The target was XisI, a bacterial protein.

Target sequence: MDKLTRYREAVRRLVEEYAHQKPSSGEVDSYAMIDPERDHYVAMQTGWVNRHRVHGAFLHLDIINDKVWIQFNGTDQPIADELVAAGIPKSDIVLAEKPADLRPFTGYGVG

Starting minibinder sequence: SSKKEFLKEMVEKLIELAKEQGSESAKKLEKAAEDFLKTGDPKKLLEELKNFRNAPDLNDRIKELIQLMIEHLEEMEAEANQ

The two are predicted to dock like this:
């Protein structure tokens, strides 16, 4: 299996696992929104907590130029470490939430 | 490059960003970074970075770099104690 196919499988599986977790409350749903042709992998949440609308991406991974970009990590989990555990080397993971000029100092890829 | 060389690069970047911002905390942080280049004291640098990481007059780029530097220095300290 080539590298890109392995990355797509790992990224999809990770996002789907977060998206399909059972909520402790039945008023917020979550689901995956995935565009596999453009390599966008998003876990979405939507619903209500009391009087407050909850709606948005809570995990967003892209594959860009054969690297996995962590565009947004709204989980309480170390997503970069989980990608490494799934066999993606640190040099192929980009911490997009860091400014581009600081990415060389993260120990991860720069894009 | 070695962890010490990498730290030097981070310190030079911090000086650059601190000079660009020029706030009171940025000027103090610039001096702490310059002192490190002269003395090589990683424990004093780590202490100063922790003191400034939440300063309200530092911009987000400096705060992000501070956190990366703290993580790097703590890794260096842990390896030295093995």
């Amino acid at each position: 299996m080539d590298k890109l196919t392995r990355y797509r499988e790992a990224v999809r599986r990770l996002v789907e696992e977060y998206a399909h977790q059972k909520p402790s409350s039945g008023e917020v749903d979550s689901y995956a929104m995935i565009d596999p042709e453009r390599d966008h992998y998003v876990a979405m949440q939507t619903g209500w907590v009391n009087r407050h609308r909850v709606h948005g991406a809570f995990l967003h991974l892209d594959i860009i130029n054969d690297k996995v970009w962590i565009q947004f990590n709204g989980t309480d989990q170390p997503i970069a470490d989980e990608l490494v555990a799934a066999g993606i080397p640190k040099s192929d993971i980009v911490l997009a939430e860091k400014p581009a000029d600081l990415r060389p100092f993260t120990g991860y890829g720069v894009g | 490059s070695s962890k010490k060389e990498f730290l030097k690069e981070m310190v030079e970047k911090l000086i650059e960003l601190a000079k660009e911002q020029g706030s009171e905390s940025a000027k103090k942080l610039e001096k702490a970074a310059e002192d490190f280049l002269k003395t090589g004291d990683p424990k004093k640098l780590l202490e100063e970075l922790k003191n400034f990481r939440n300063a309200p007059d530092l911009n987000d780029r400096i705060k992000e770099l501070i956190q990366l530097m703290i993580e790097h220095l703590e890794e260096m300290e842990a390896e030295a104690n093995q």

All structures and binding effects described here were computed rather than measured.

## Candidate 1: E64D

For the E64D variant, predicted affinity held about steady. On binder helix 4, the shorter aspartate kept the salt bridge to the target's K98 and rested against that lysine instead of P99. The starting design remained the running best.

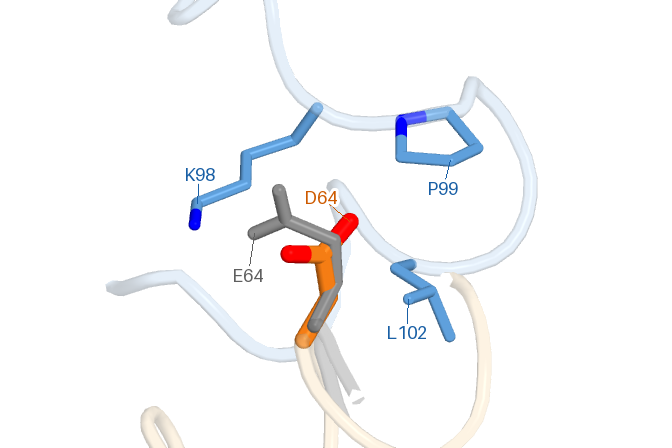
E64D is shown near target residues K98, P99 and L102, with the old side chain gray, the new one orange and the target's residues blue. Each close-up shows one of several predicted models, with close polar atoms joined by dashes; only those that persist from model to model count as bonds in the text.

## Candidate 2: D60Y and R61H

With D60Y and R61H in place, the binder was predicted to outbind the running best. D60 had made no lasting contact, whereas tyrosine hydrogen-bonded to the target's E97 backbone and lay against P99. Histidine kept arginine's contact with P99, added L102 and exchanged the D101 salt bridge for a hydrogen bond. Rings with polar groups may suit this partly greasy patch, though neither replacement was tested alone. Both were carried forward.

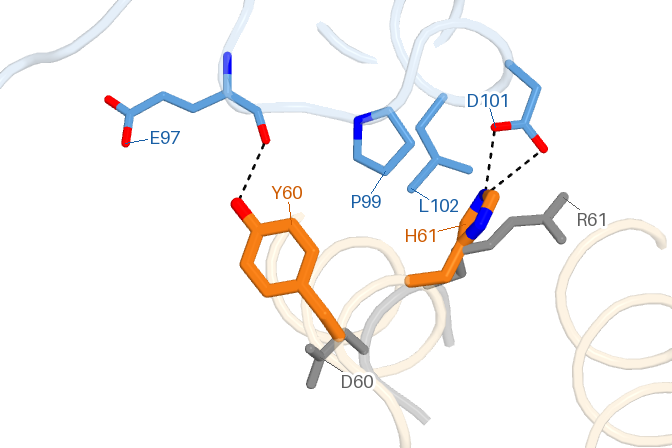
D60Y and R61H are shown with target residues E97, P99, D101 and L102.

## Candidate 3: Y60D, H61R and L68I

Benchmarked against the running best, the variant with Y60D, H61R and L68I ranked lower for predicted binding. Reverting positions 60 and 61 gave up their contacts with the target's E97, P99 and L102. Neither a restored D101 salt bridge nor isoleucine's added contact with F105 appeared to compensate.

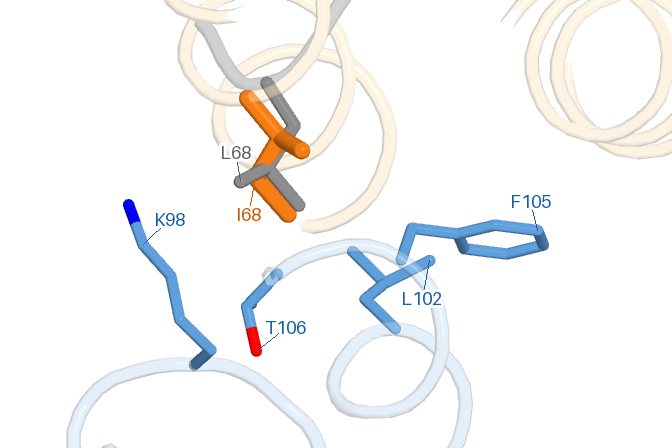
L68I is shown with target residues K98, L102, F105 and T106.

## Candidate 4: K13W, Y60L and H61V

The modelled effect of K13W, Y60L and H61V on binding was strongly detrimental. K13, on binder helix 1, had formed a salt bridge with the target's D101, while Y60 and H61 had supplied hydrogen bonds. Losing those polar links may have mattered, but the variant could not be placed reliably on the target.

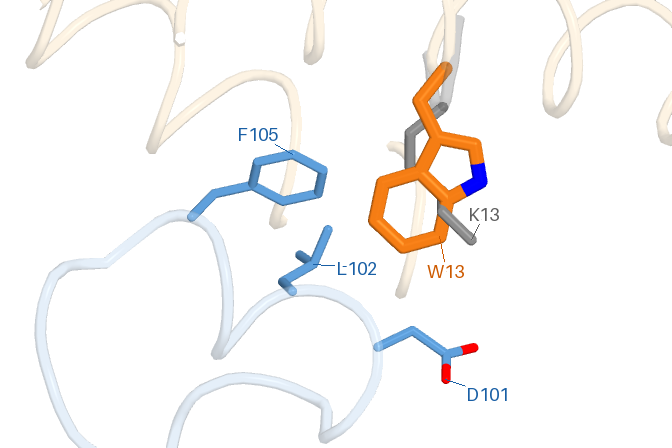
K13W is shown with target residues D101, L102 and F105.

## Candidate 5: E9Q

E9Q was likely a wash for predicted binding. Glutamate and glutamine both leaned from helix 1 onto the target's F105, suggesting that this contact did not need a negative charge. The running best kept E9.

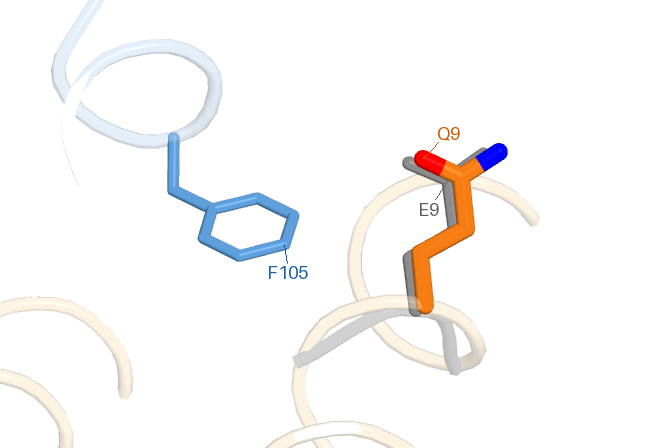
E9Q is shown beside the target's F105.

## Candidate 6: Y60E and H61R

When Y60E and H61R were introduced, the computed verdict was impaired binding. Glutamate lost tyrosine's hold on the target's E97 and P99, and arginine paired with D101 without covering P99 or L102. As in candidate 3, a salt bridge seemed a poor trade for the ring contacts.

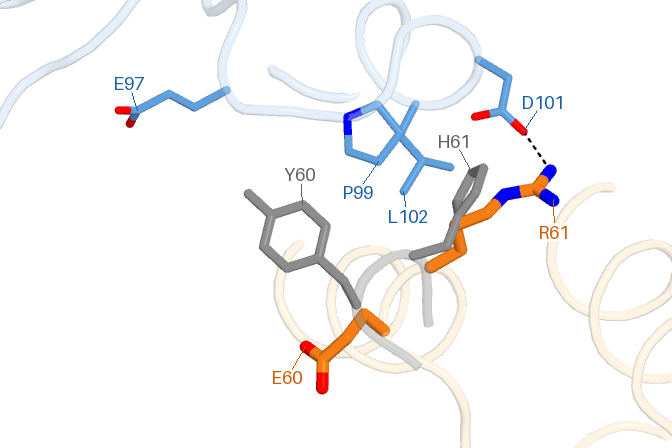
Y60E and H61R are shown with target residues E97, P99, D101 and L102.

## Candidate 7: Y60N and L68D

For the variant with Y60N and L68D, predicted affinity declined sharply. The binder's L68, on helix 4, had nestled against the target's K98 and T106. No trustworthy bound arrangement emerged, but putting a charge in that spot while removing the ring at 60 plausibly undermined the packing.

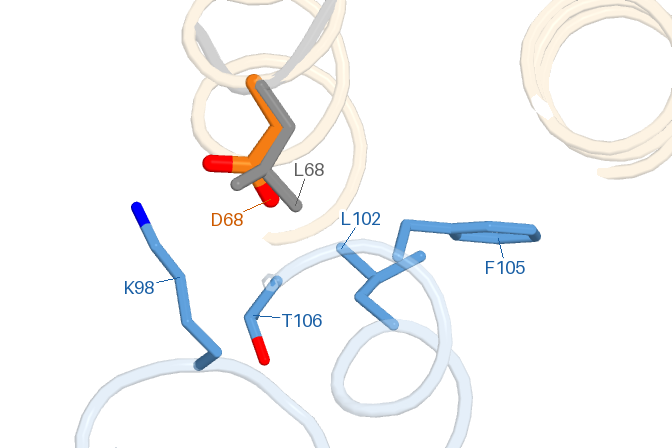
L68D is overlaid on the earlier design's pose, near target residues K98, L102, F105 and T106.

## Candidate 8: E47A, Y60R and H61T

With E47A, Y60R and H61T in place, the binder was expected to underperform the running best. Position 47, on helix 3, had no stable target contact in either form. Arginine kept the hydrogen bond to the target's E97 backbone but lost P99, while threonine kept P99 and L102 but lost the D101 hydrogen bond. The binder's K13 also let go of D101 and L102, so the cost may have been spread across several positions.

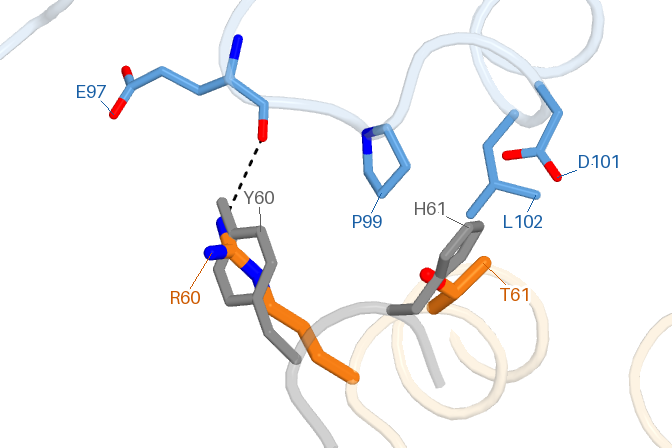
Y60R and H61T are shown with target residues E97, P99, D101 and L102.

## Candidate 9: Q67F and L68E

Against the running best, the variant with Q67F and L68E ranked far lower for predicted binding. Q67 had only grazed the target's K98, whereas L68 had sat against K98 and T106. The new complex was too uncertain to read, though an acid at 68 was again a reasonable suspect.

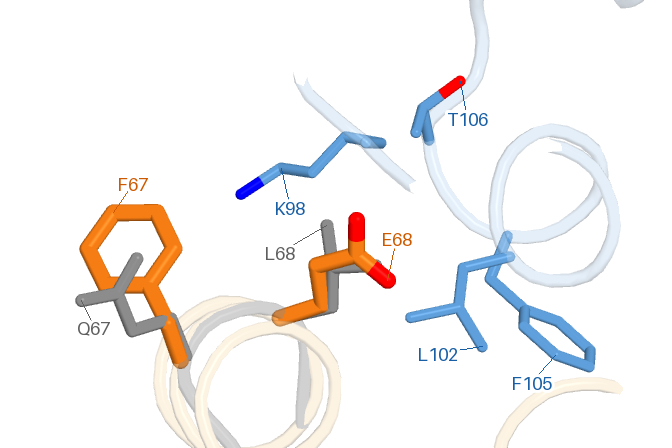
Q67F and L68E are overlaid on the earlier design's pose, near target residues K98, L102, F105 and T106.

## Candidate 10: M10L and L68S

The computed effect of M10L and L68S on binding was severely detrimental. The binder's M10 had touched the target's F105, and the variant found no convincing placement. Small, polar serine probably could not stand in for leucine against K98 and T106, but the replacement at 10 may also have contributed.

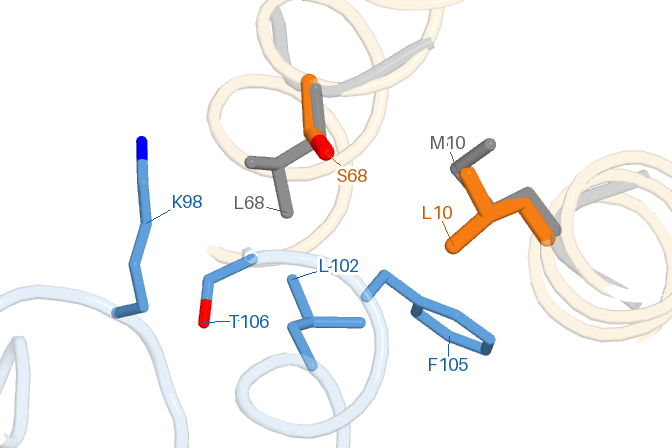
M10L and L68S are overlaid on the earlier design's pose, near target residues K98, L102, F105 and T106.

## Candidate 11: Y60F and L68F

Y60F with L68F was likely a major setback for predicted binding. Without tyrosine's hydroxyl, F60 still met the target's P99 but could not hydrogen-bond to E97. F68 kept K98 and T106 and added L102. The missing hydrogen bond, the extra bulk at 68 or both may have outweighed that new packing.

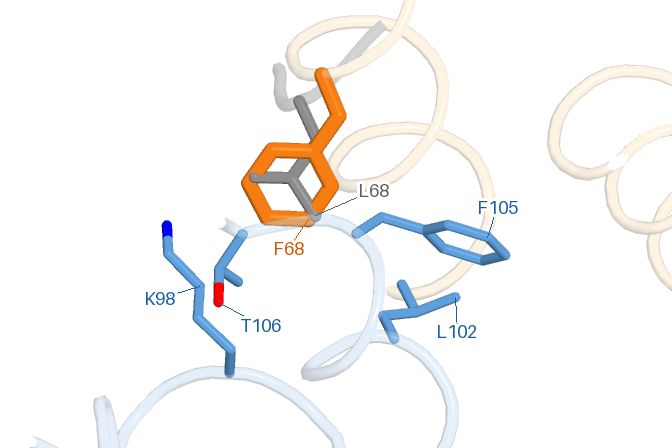
L68F is shown with target residues K98, L102, F105 and T106.

## Candidate 12: E64T

When E64T was introduced, the computed verdict was improved binding. Threonine gave up the salt bridge to the target's K98, stayed against K98 and P99, and reached L102. Its compact, methyl-bearing side chain probably suited the proline and leucine better than either acid had. T64 joined the running best.

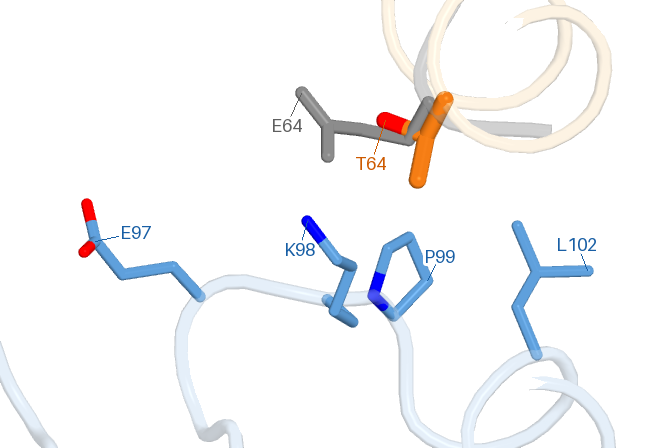
E64T is shown with target residues E97, K98, P99 and L102.

## Candidate 13: F6M, N51R and I66V

For the variant with F6M, N51R and I66V, predicted affinity improved. F6, on helix 1, had touched the target's F105 in the starting design but no longer did so consistently. Flexible methionine restored that contact, and the binder's L65 also reached F105. Positions 51 and 66 made no lasting target contact before or after. Better packing around F105 was a plausible cause, though no replacement was isolated. All three were carried forward.

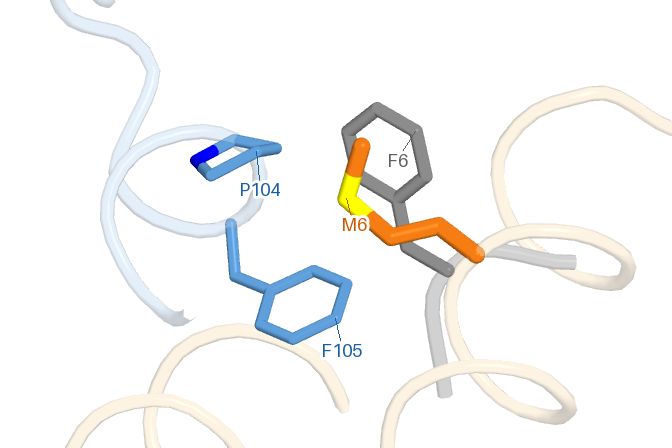
F6M is shown with target residues P104 and F105.

## Candidate 14: M6Q, E9K and L65F

With M6Q, E9K and L65F in place, the binder was predicted to fall far short of the running best. M6 and E9 had pressed against the target's F105, but their successors only brushed it. F65 kept leucine's partners, L102 and F105. A looser fit between helix 1 and that aromatic ring may have been responsible.

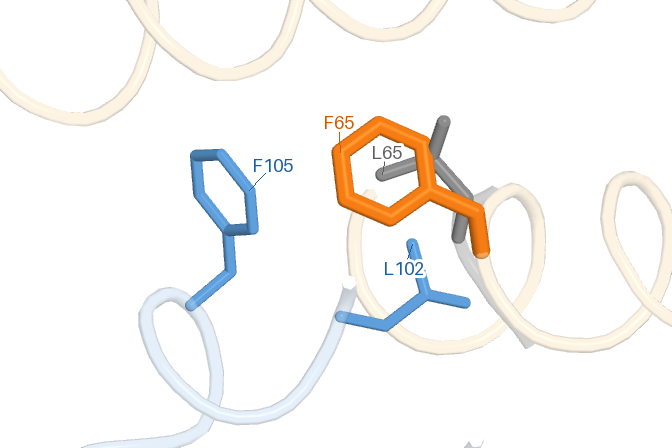
L65F is shown with target residues L102 and F105.

## Candidate 15: E9V and H61I

Compared with the running best, the variant with E9V and H61I ranked far lower for predicted binding. Valine still met the target's F105, and isoleucine still covered P99 and L102. The evident loss was histidine's hydrogen bond to D101, which suggested that packing alone was insufficient at 61, although E9V could have shared the blame.

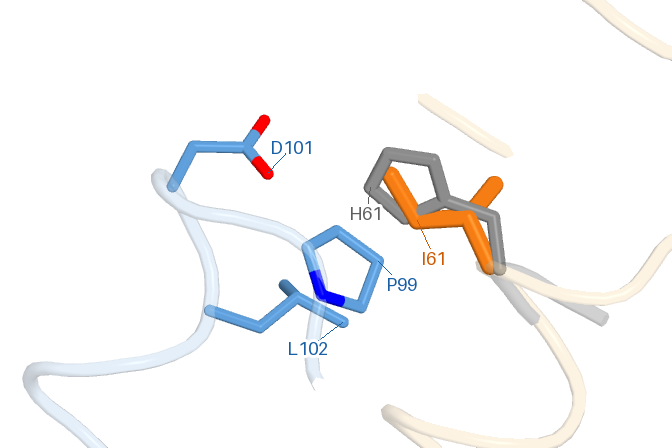
H61I is shown with target residues P99, D101 and L102.

## Candidate 16: M6W, M10V and T64Y

The modelled effect of M6W, M10V and T64Y on binding was highly detrimental. Both methionines had rested on the target's F105, and T64 on P99 and L102. Large rings may have crowded these sites while valine fell short, but no dependable model of the complex was available to confirm it.

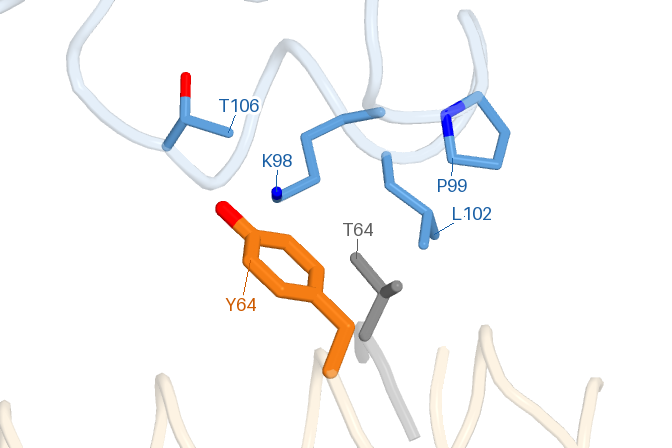
T64Y is shown with target residues K98, P99, L102 and T106.

## Candidate 17: E5R

E5R was likely a wash for predicted binding. Neither side chain engaged the target consistently from this spot on helix 1, which probably explained why reversing the charge mattered so little. E5 stayed.

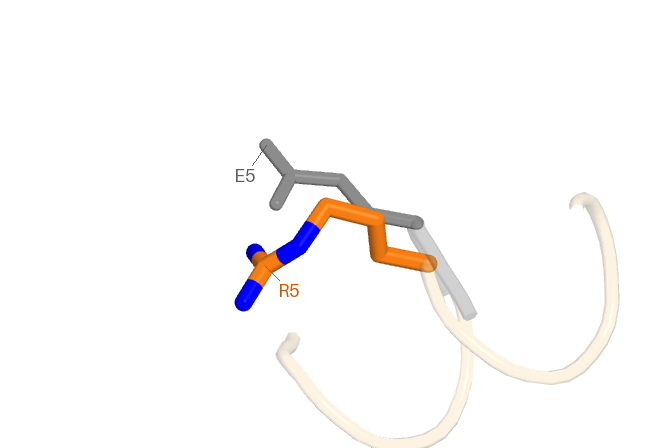
E5R is shown with no target residue close enough to draw.

## Candidate 18: H61N

When H61N was introduced, the computed verdict was weaker binding. Asparagine kept contact with the target's P99 but lost both L102 and the hydrogen bond to D101. This lone replacement gave the clearest sign that histidine's combination of reach and hydrogen bonding mattered.

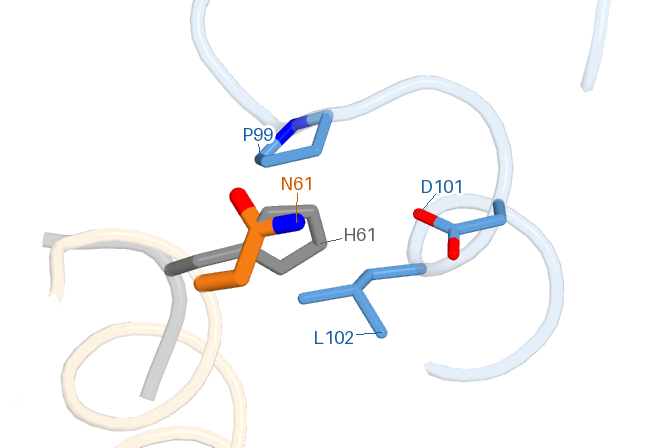
H61N is shown with target residues P99, D101 and L102.

## The final design

Candidate 13 was the best overall and ranked far above the start for predicted binding. It carried F6M, N51R, D60Y, R61H, E64T and I66V, and its interface was modelled with confidence.

Final sequence: SSKKEMLKEMVEKLIELAKEQGSESAKKLEKAAEDFLKTGDPKKLLEELKRFRNAPDLNYHIKTLVQLMIEHLEEMEAEANQ

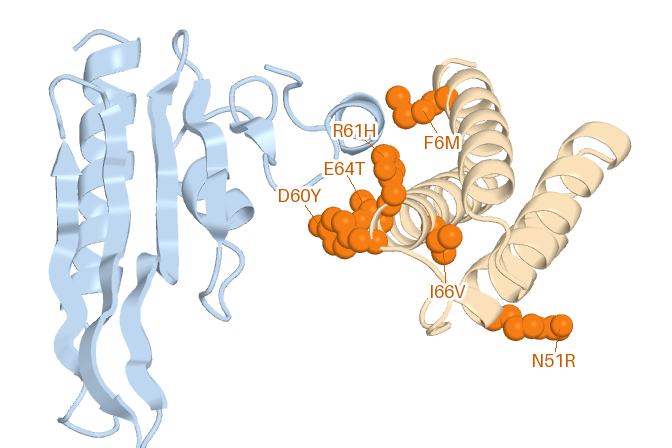
The final complex is shown with the target pale blue, the binder pale orange and side chains that differ from the start as orange spheres.

## What this target wants

The predictions favored a binder that held the target's E97–P99 loop and the adjoining helix. Around the target's F105, they favored flexible or aliphatic side chains: the binder's M6, M10 and L65, with glutamate or glutamine at 9. The binder's K13 added packing and a salt bridge to D101.

On binder helix 4, the preferred rings both packed and hydrogen-bonded, with Y60 bonding to the target's E97 backbone and H61 to D101. Compact threonine was favored over an acid at 64, and leucine at 68 beside the target's T106.

The predictions argued against giving up either ring's hydrogen bond, placing polar or acidic residues at 68, or adding large aromatics at 6, 13, 64, 65 or 68. Most of those warnings came from combined replacements, so they are less certain for any one position.